# Tuning a nanobody against a Tetrasphaera protein

The target is the Peptidase S33 tripeptidyl aminopeptidase-like C-terminal domain-containing protein from Tetrasphaera.

Target sequence, possibly a single domain: MSIGAASRLATQPSAVVDISGGNDTTPADAAELTSPLLLIGSANDSSTPMTRLREIEKAATNASSVTVREVPGDAHASAIFDGPSGESVLNDIVSFLDEHAAAN

Starting nanobody, numbered sequentially: QVQLVESGGGLVQAGGSLRLACIASGRTFDILTVAWFRQAPGKEREFVAAIITQIGMTYYGESVKGRFTISRDNAKNTVYLQMNRLKPEDTAVYFCAAVLNIILLSDNPEDYDFWGQGTQVTVSS

The predicted pose of the binder on its target:
């Protein structure tokens, strides 16, 4: 189930982090989401350009919050964690989850 | 493509313990969220626990909080569920589930894309 499947459910997730347009997220999927959304991508990612993430951000009009983190470089998806921005991205994810969802 | 295989189920007396394993293969680097669900006969799947594999943050269903512990061994592509102080009410088929490149805090089974075949846990009174 992608971000789009989550947005169509009777129970919305507590928070969503979408990395490099994970699982082919579309603007239509984003429009259905009411939960907090963090979008993460690389400035020069040729597989998922930042323009696609900006379209997702714009379409997420029902989300309770939308944040975009753009990192330098061309890393795609999980490769972002191994790159020079990896530690700061993980810190952003932890901060986002702490703000919008309870850890047990 | 991702494949998940559960193991460790079995028969145990009430008050006992079991440890389940969820072993992943395929695109394992892209698995960011792993969850355990369980399904008792005639009931819907119930969220048990979840872990965010890159950072180790964990979440638990209320019925298991304090008794079950989810953990990971990233070198083995394995997520574990340690189940202590088991009760007859814990009897179910236990499934692990995952989603790629999404960190998802959800207790809804429809939010997860990949599922294991399940392992039976039976707790006798």
């Amino acid at each position: 189930m992608s971000i789009g499947a989550a947005s169509r459910l009777a129970t919305q997730p507590s928070a969503v982090v979408d990395i490099s347009g994970g699982n082919d997220t579309t603007p239509a999927d984003a429009a259905e989401l009411t939960s907090p959304l963090l979008l993460i991508g690389s400035a020069n990612d040729s597989s998922t350009p930042m323009t696609r993430l900006r379209e997702i951000e714009k379409a997420a009009t029902n989300a309770s919050s939308v944040t975009v983190r753009e990192v330098p470089g061309d890393a795609h998806a999980s490769a972002i964690f191994d790159g020079p921005s990896g530690e700061s991205v993980l810190n952003d994810i932890v901060s986002f989850l702490d703000e919008h969802a309870a850890a047990n | 493509q991702v494949q998940l295989v559960e193991s460790g189920g079995g028969l145990v007396q009430a008050g006992g313990s079991l440890r389940l394993a969820c072993i992943a293969s395929g695109r394992t680097f892209d698995i960011l969220t792993v969850a355990w669900f369980r399904q008792a006969p005639g009931k819907e799947r119930e969220f048990v626990a979840a872990i965010i594999t890159q950072i180790g943050m964990t979440y638990y269903g209320e019925s298991v909080k304090g008794r079950f512990t989810i953990s990971r061994d990233n070198a083995k592509n394995t997520v574990y569920l340690q189940m202590n102080r088991l009760k007859p009410e814990d009897t179910a088929v236990y499934f692990c589930a995952a989603v790629l490149n999404i960190i998802l805090l959800s207790d809804n089974p429809e939010d997860y894309d990949f599922w294991g075949q399940g392992t039976q846990v039976t707790v006798s009174s």

All structures and binding effects here are computed predictions, not experimental findings.

## Q54R and I102K

Problem: In the binder, CDR2's Gln54 rests against target Phe81, and CDR3's Ile102 against target Asp18 and Gly22. Do Q54R and I102K strengthen or weaken the complex?

Solution: They are predicted to strengthen it, making this variant the current lead. Arg54 keeps the Phe81 contact, while Lys102 lies against Asp18 and hydrogen-bonds to target Thr25. Positive charge may suit the nearby aspartate, though either mutation could be responsible.

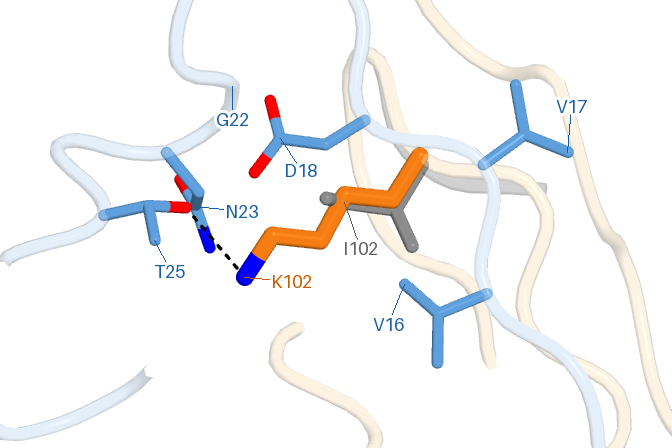
I102K near target Asp18, Gly22 and Thr25, with the old side chain gray, the new orange and target residues blue. Each close-up shows one of several predicted models, with close polar atoms joined by dashes; only those that persist from model to model count as bonds in the text.

## L105V

Problem: CDR3's Leu105 makes a backbone hydrogen bond with target Ala15 and touches target Ala101. Following L105V, how does binding compare with the current lead's?

Solution: Predicted binding improves, and the mutation is kept. Val105 retains both contacts and adds packing against target Ser14. Valine favors extended backbones, which may help pairing with this target strand.

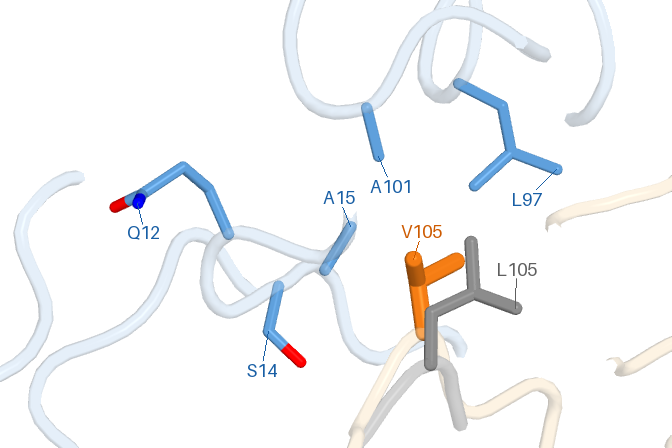
L105V beside target Ser14, Ala15 and Ala101.

## Y59L and V99T

Problem: CDR2's Tyr59 touches target Ala101 and Ala103, hydrogen-bonding to the former's backbone. CDR3's Val99 grazes target Asn23. Do Y59L and V99T make the binder stickier?

Solution: No, it is modelled as about equally sticky, so the lead stands. Leu59 meets target Asn104, and Thr99 has no lasting contact. Gains and losses elsewhere may cancel.

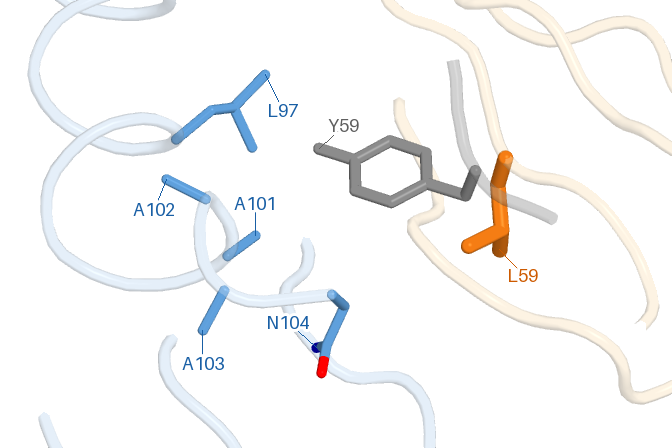
Y59L near target Ala101, Ala103 and Asn104.

## T58W and L104Y

Problem: CDR2's Thr58 pairs backbones with target Asn104, and CDR3's Leu104 touches target Val16. Does the T58W, L104Y variant bind more tightly than the current lead?

Solution: No, less tightly in the prediction. Tyr104 adds target Pro13, but Trp58 loses the backbone bond and binder Ile103 leaves target Leu97. Either bulky ring may disturb the fit.

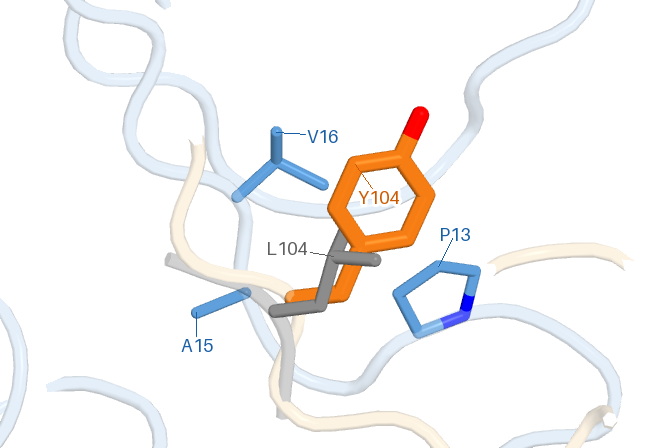
L104Y beside target Pro13, Ala15 and Val16.

## I103L and L104F

Problem: CDR3's Ile103 pairs backbones with target Val17 and nestles among target Val17, Ile93 and Leu97. Binder Leu104 touches target Val16. True or false: I103L with L104F would boost affinity.

Solution: False; predicted affinity falls sharply. Phe104 adds target Met1, but Leu103 misses Leu97, and binder Val105 loses its backbone bond to target Ala15. Shape probably matters beyond hydrophobicity, although neither mutation is tested alone.

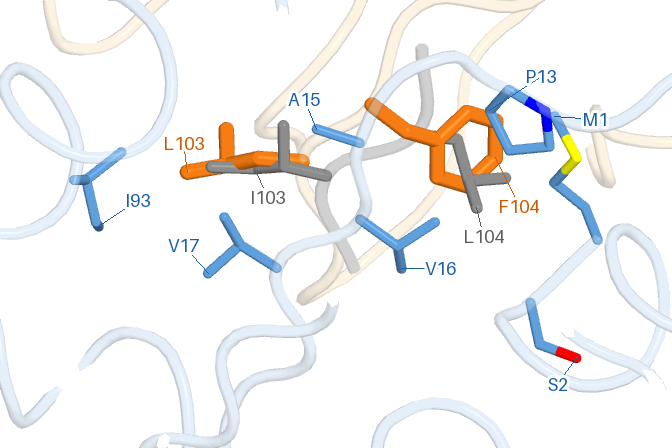
I103L and L104F with target Met1, Val16, Val17 and Ile93.

## R54Q and D107W

Problem: In the current lead, Arg54 touches target Phe81 and forms a salt bridge with target Asp82. CDR3's Asp107 skims target Arg8 and Thr11. Do R54Q and D107W strengthen or weaken the complex?

Solution: They weaken the modelled complex. Gln54 keeps Phe81 without the salt bridge, and Trp107 finds no steady partner. The lost charge pair is a plausible cause, though tryptophan may contribute.

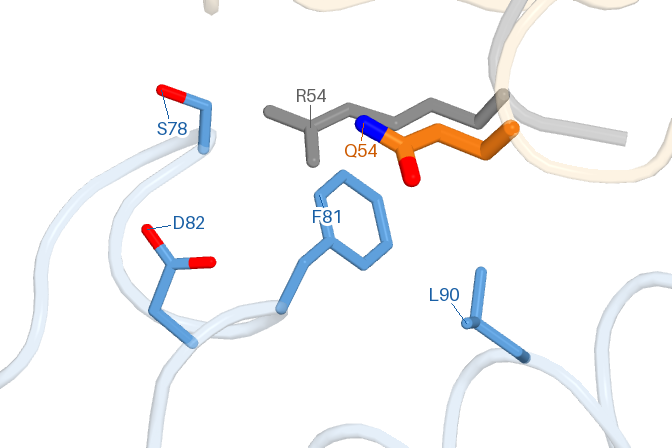
R54Q beside target Phe81 and Asp82.

## F29L and L104W

Problem: CDR1's Phe29 brushes target Ser78, and binder Leu104 touches target Val16. Following F29L and L104W, how does the binder compare with the current lead?

Solution: It is predicted to bind worse. Leu29 remains peripheral, while Trp104 spreads across target Met1, Ser2, Pro13 and Val16. Binder Ile103 again loses target Leu97, suggesting that rings at 104 unseat their neighbor.

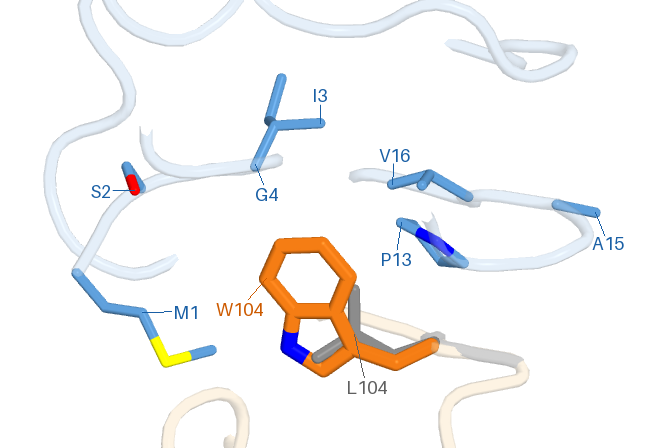
L104W among target Met1, Ser2, Pro13 and Val16.

## K102W

Problem: Binder Lys102 touches target Asp18 and hydrogen-bonds to target Thr25. Does K102W make the binder stickier?

Solution: No, it is expected to be less sticky. Trp102 touches target Val16, Asp18 and Gly22 and bonds to Gly22's backbone. Broader contact apparently cannot replace a flexible, positive side chain beside an aspartate.

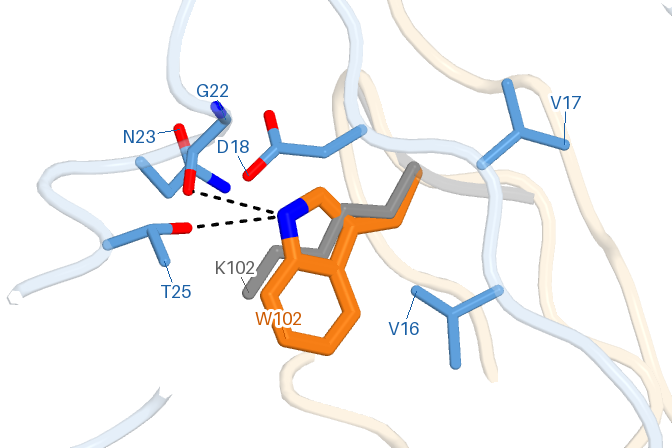
K102W near target Val16, Asp18, Gly22 and Thr25.

## D107V and D111M

Problem: In CDR3, Asp107 skims target Arg8 and Thr11, while Asp111 has no steady contact. Does the D107V, D111M variant bind more tightly than the current lead?

Solution: Yes, more tightly by prediction, and it becomes the lead. Val107 only grazes Thr11, while Met111 settles against target Pro13. Nonpolar packing, removal of poorly partnered charges, or both may explain the gain.

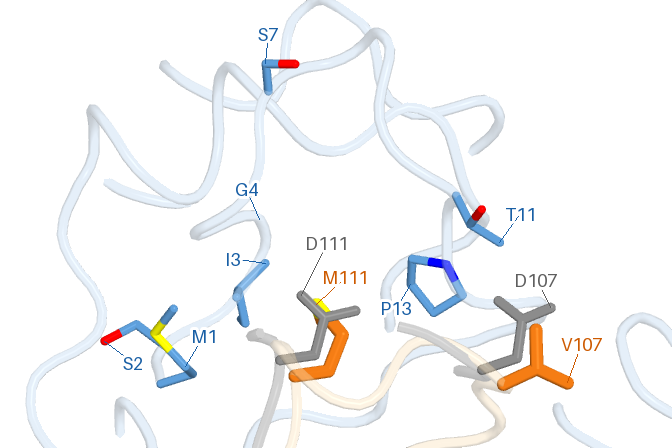
D107V and D111M near target Thr11 and Pro13.

## Y59F and M111S

Problem: Binder Tyr59 hydrogen-bonds to target Ala101's backbone, and binder Met111 rests on target Pro13. True or false: Y59F with M111S would boost affinity.

Solution: False; computed affinity goes down. Phe59 still touches target Ala101 and Ala103 but lacks the hydrogen bond, and Ser111 scarcely reaches Pro13. Leucine was tolerated at 59 in another pairing, so suspicion leans toward M111S, without proof.

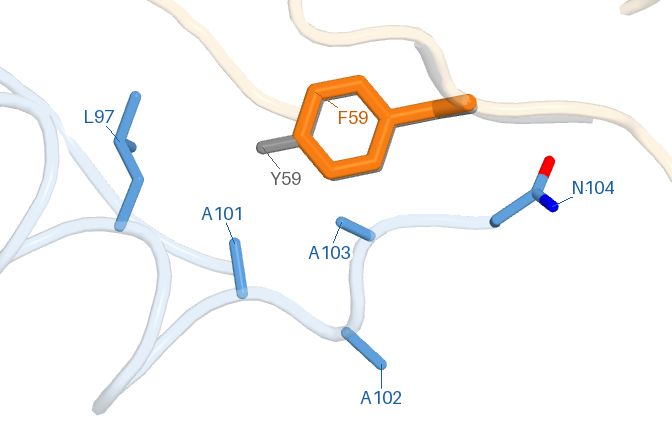
Y59F beside target Ala101 and Ala103.

## Y59E

Problem: Binder Tyr59 lies against Ala101 and Ala103 in the target's tail. Does Y59E strengthen or weaken the complex?

Solution: It weakens the predicted complex. Glu59 makes no lasting contact, and binder framework residues Tyr60 and Lys65 lose interactions with target Asn104. A carboxylate probably suits these alanines poorly.

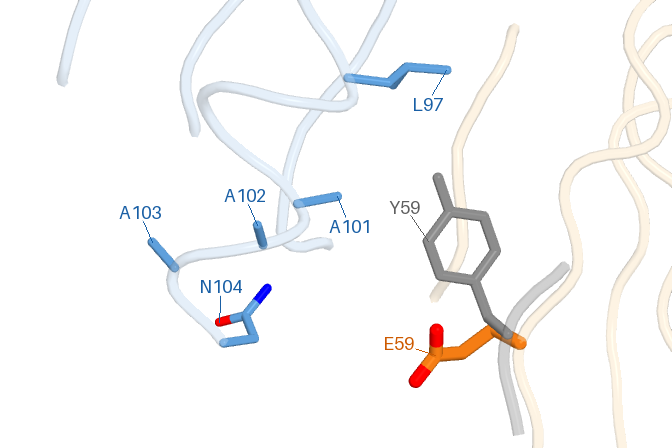
Y59E near target Ala101, Ala103 and Asn104.

## D30N and I103A

Problem: CDR1's Asp30 hydrogen-bonds to target Ser78, and binder Ile103 touches target Val17, Ile93 and Leu97. After D30N and I103A, how does binding compare with the current lead's?

Solution: Modelled binding is worse. Asn30 preserves its bond and Ala103 still pairs with Val17, but it reaches neither Ile93 nor Leu97. Lost hydrophobic packing is the likelier cause.

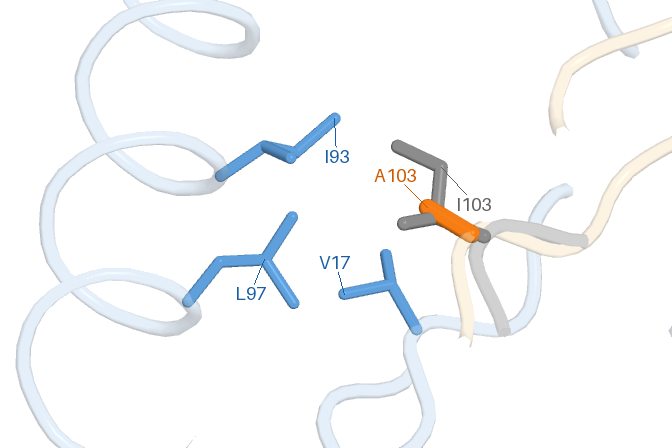
I103A with target Val17, Ile93 and Leu97.

## R54D and L104H

Problem: Binder Arg54 engages target Phe81 and Asp82, while binder Leu104 now only brushes target Pro13, Ala15 and Val16. Do R54D and L104H make the binder stickier?

Solution: No, it is predicted to be far less sticky. Asp54 has no steady contact, and His104 stays marginal. Repulsion from Asp82 is a likely contributor, though histidine may share the blame.

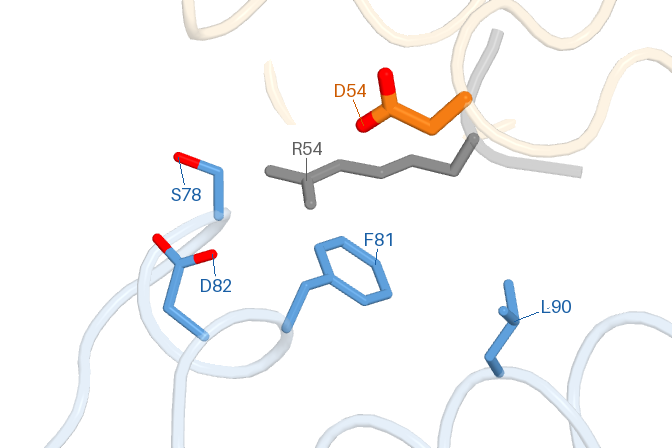
R54D near target Phe81 and Asp82.

## D113S

Problem: CDR3's Asp113 touches target Met1 and hydrogen-bonds to its backbone. Does the D113S variant bind more tightly than the current lead?

Solution: No, about as tightly in the model, so the lead is unchanged. Ser113 merely grazes target Ser2. A bond to a presumably mobile chain end may be worth little.

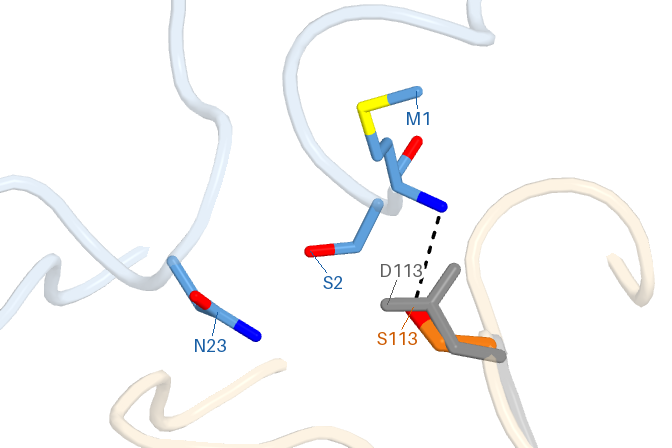
D113S near target Met1, Ser2 and Asn23.

## R54Y and T58I

Problem: Binder Arg54 contacts target Phe81 and Asp82, and binder Thr58 pairs backbones with target Asn104. True or false: R54Y with T58I would boost affinity.

Solution: False; predicted affinity drops. Tyr54 keeps Phe81 but cannot form the salt bridge, and Ile58 lets go of Asn104. Either loss could account for the result.

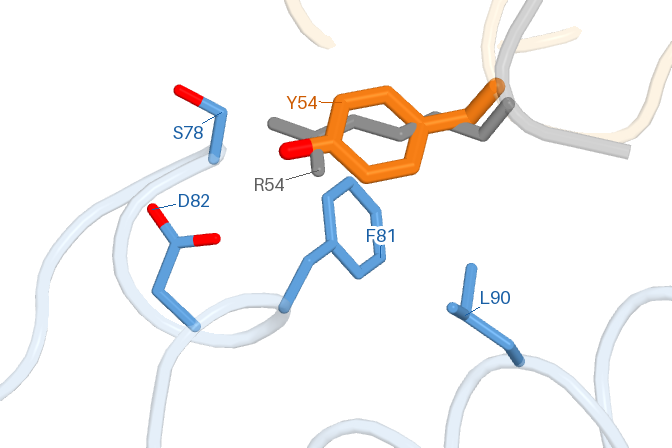
R54Y beside target Phe81 and Asp82.

## I55W

Problem: CDR2's Ile55 sits against Val94 on a target helix. Does I55W strengthen or weaken the complex?

Solution: It greatly weakens the modelled complex. Trp55 instead meets target Phe81, Leu90 and Ile93, while binder Val105 and Asn108 lose hydrogen bonds to target Ala15 and Thr11, respectively. The large ring may shift the binder enough to loosen CDR3.

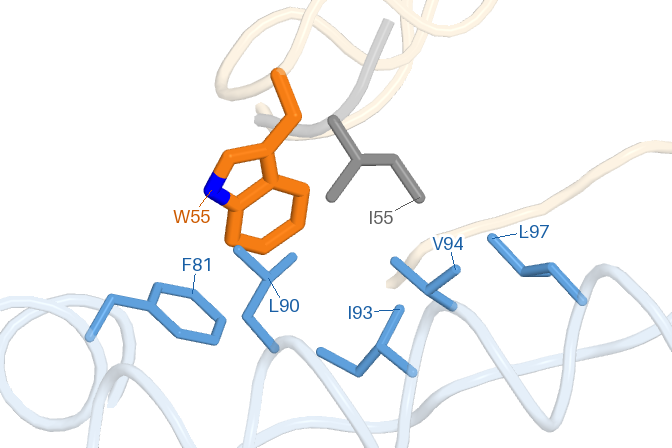
I55W among target Phe81, Leu90, Ile93 and Val94.

## The resulting design

The best design carries Q54R, I102K, L105V, D107V and D111M, and is predicted to bind far better than the starting nanobody.

Final sequence: QVQLVESGGGLVQAGGSLRLACIASGRTFDILTVAWFRQAPGKEREFVAAIITRIGMTYYGESVKGRFTISRDNAKNTVYLQMNRLKPEDTAVYFCAAVLNKILVSVNPEMYDFWGQGTQVTVSS

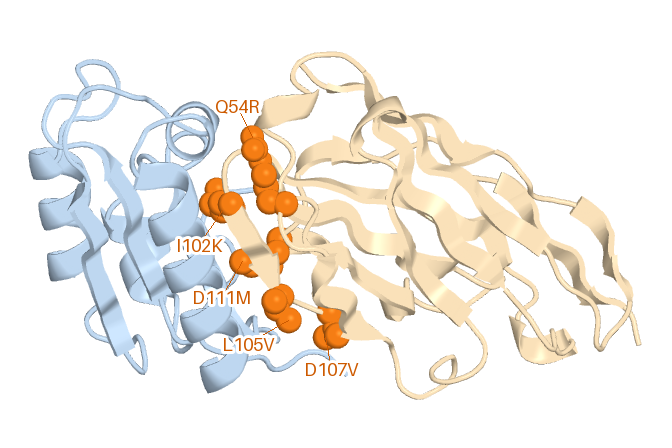
The final complex, with the target pale blue, the binder pale orange and the mutated side chains as orange spheres.

## What this target wants

The predictions favor a CDR3 that pairs backbones with the target's Ser14 to Ile19 strand through binder positions 101, 103 and 105. They prefer isoleucine at 103, reaching target Ile93 and Leu97, valine over leucine at 105, and lysine over tryptophan at 102. Binder Val107 and Met111 together outperform two aspartates, while position 113 tolerates serine.

In CDR2, they favor arginine at 54 beside target Phe81 and Asp82, and isoleucine at 55. Along the target's tail, they favor keeping binder Thr58 and an uncharged residue such as tyrosine at 59.

They argue against acids at binder positions 54 and 59 and tryptophan at 55. Less certainly, since the mutations came in pairs, they disfavor rings at 104 and leucine or alanine at 103. Added bulk seems a poor trade here whenever it disturbs existing backbone pairing or packing.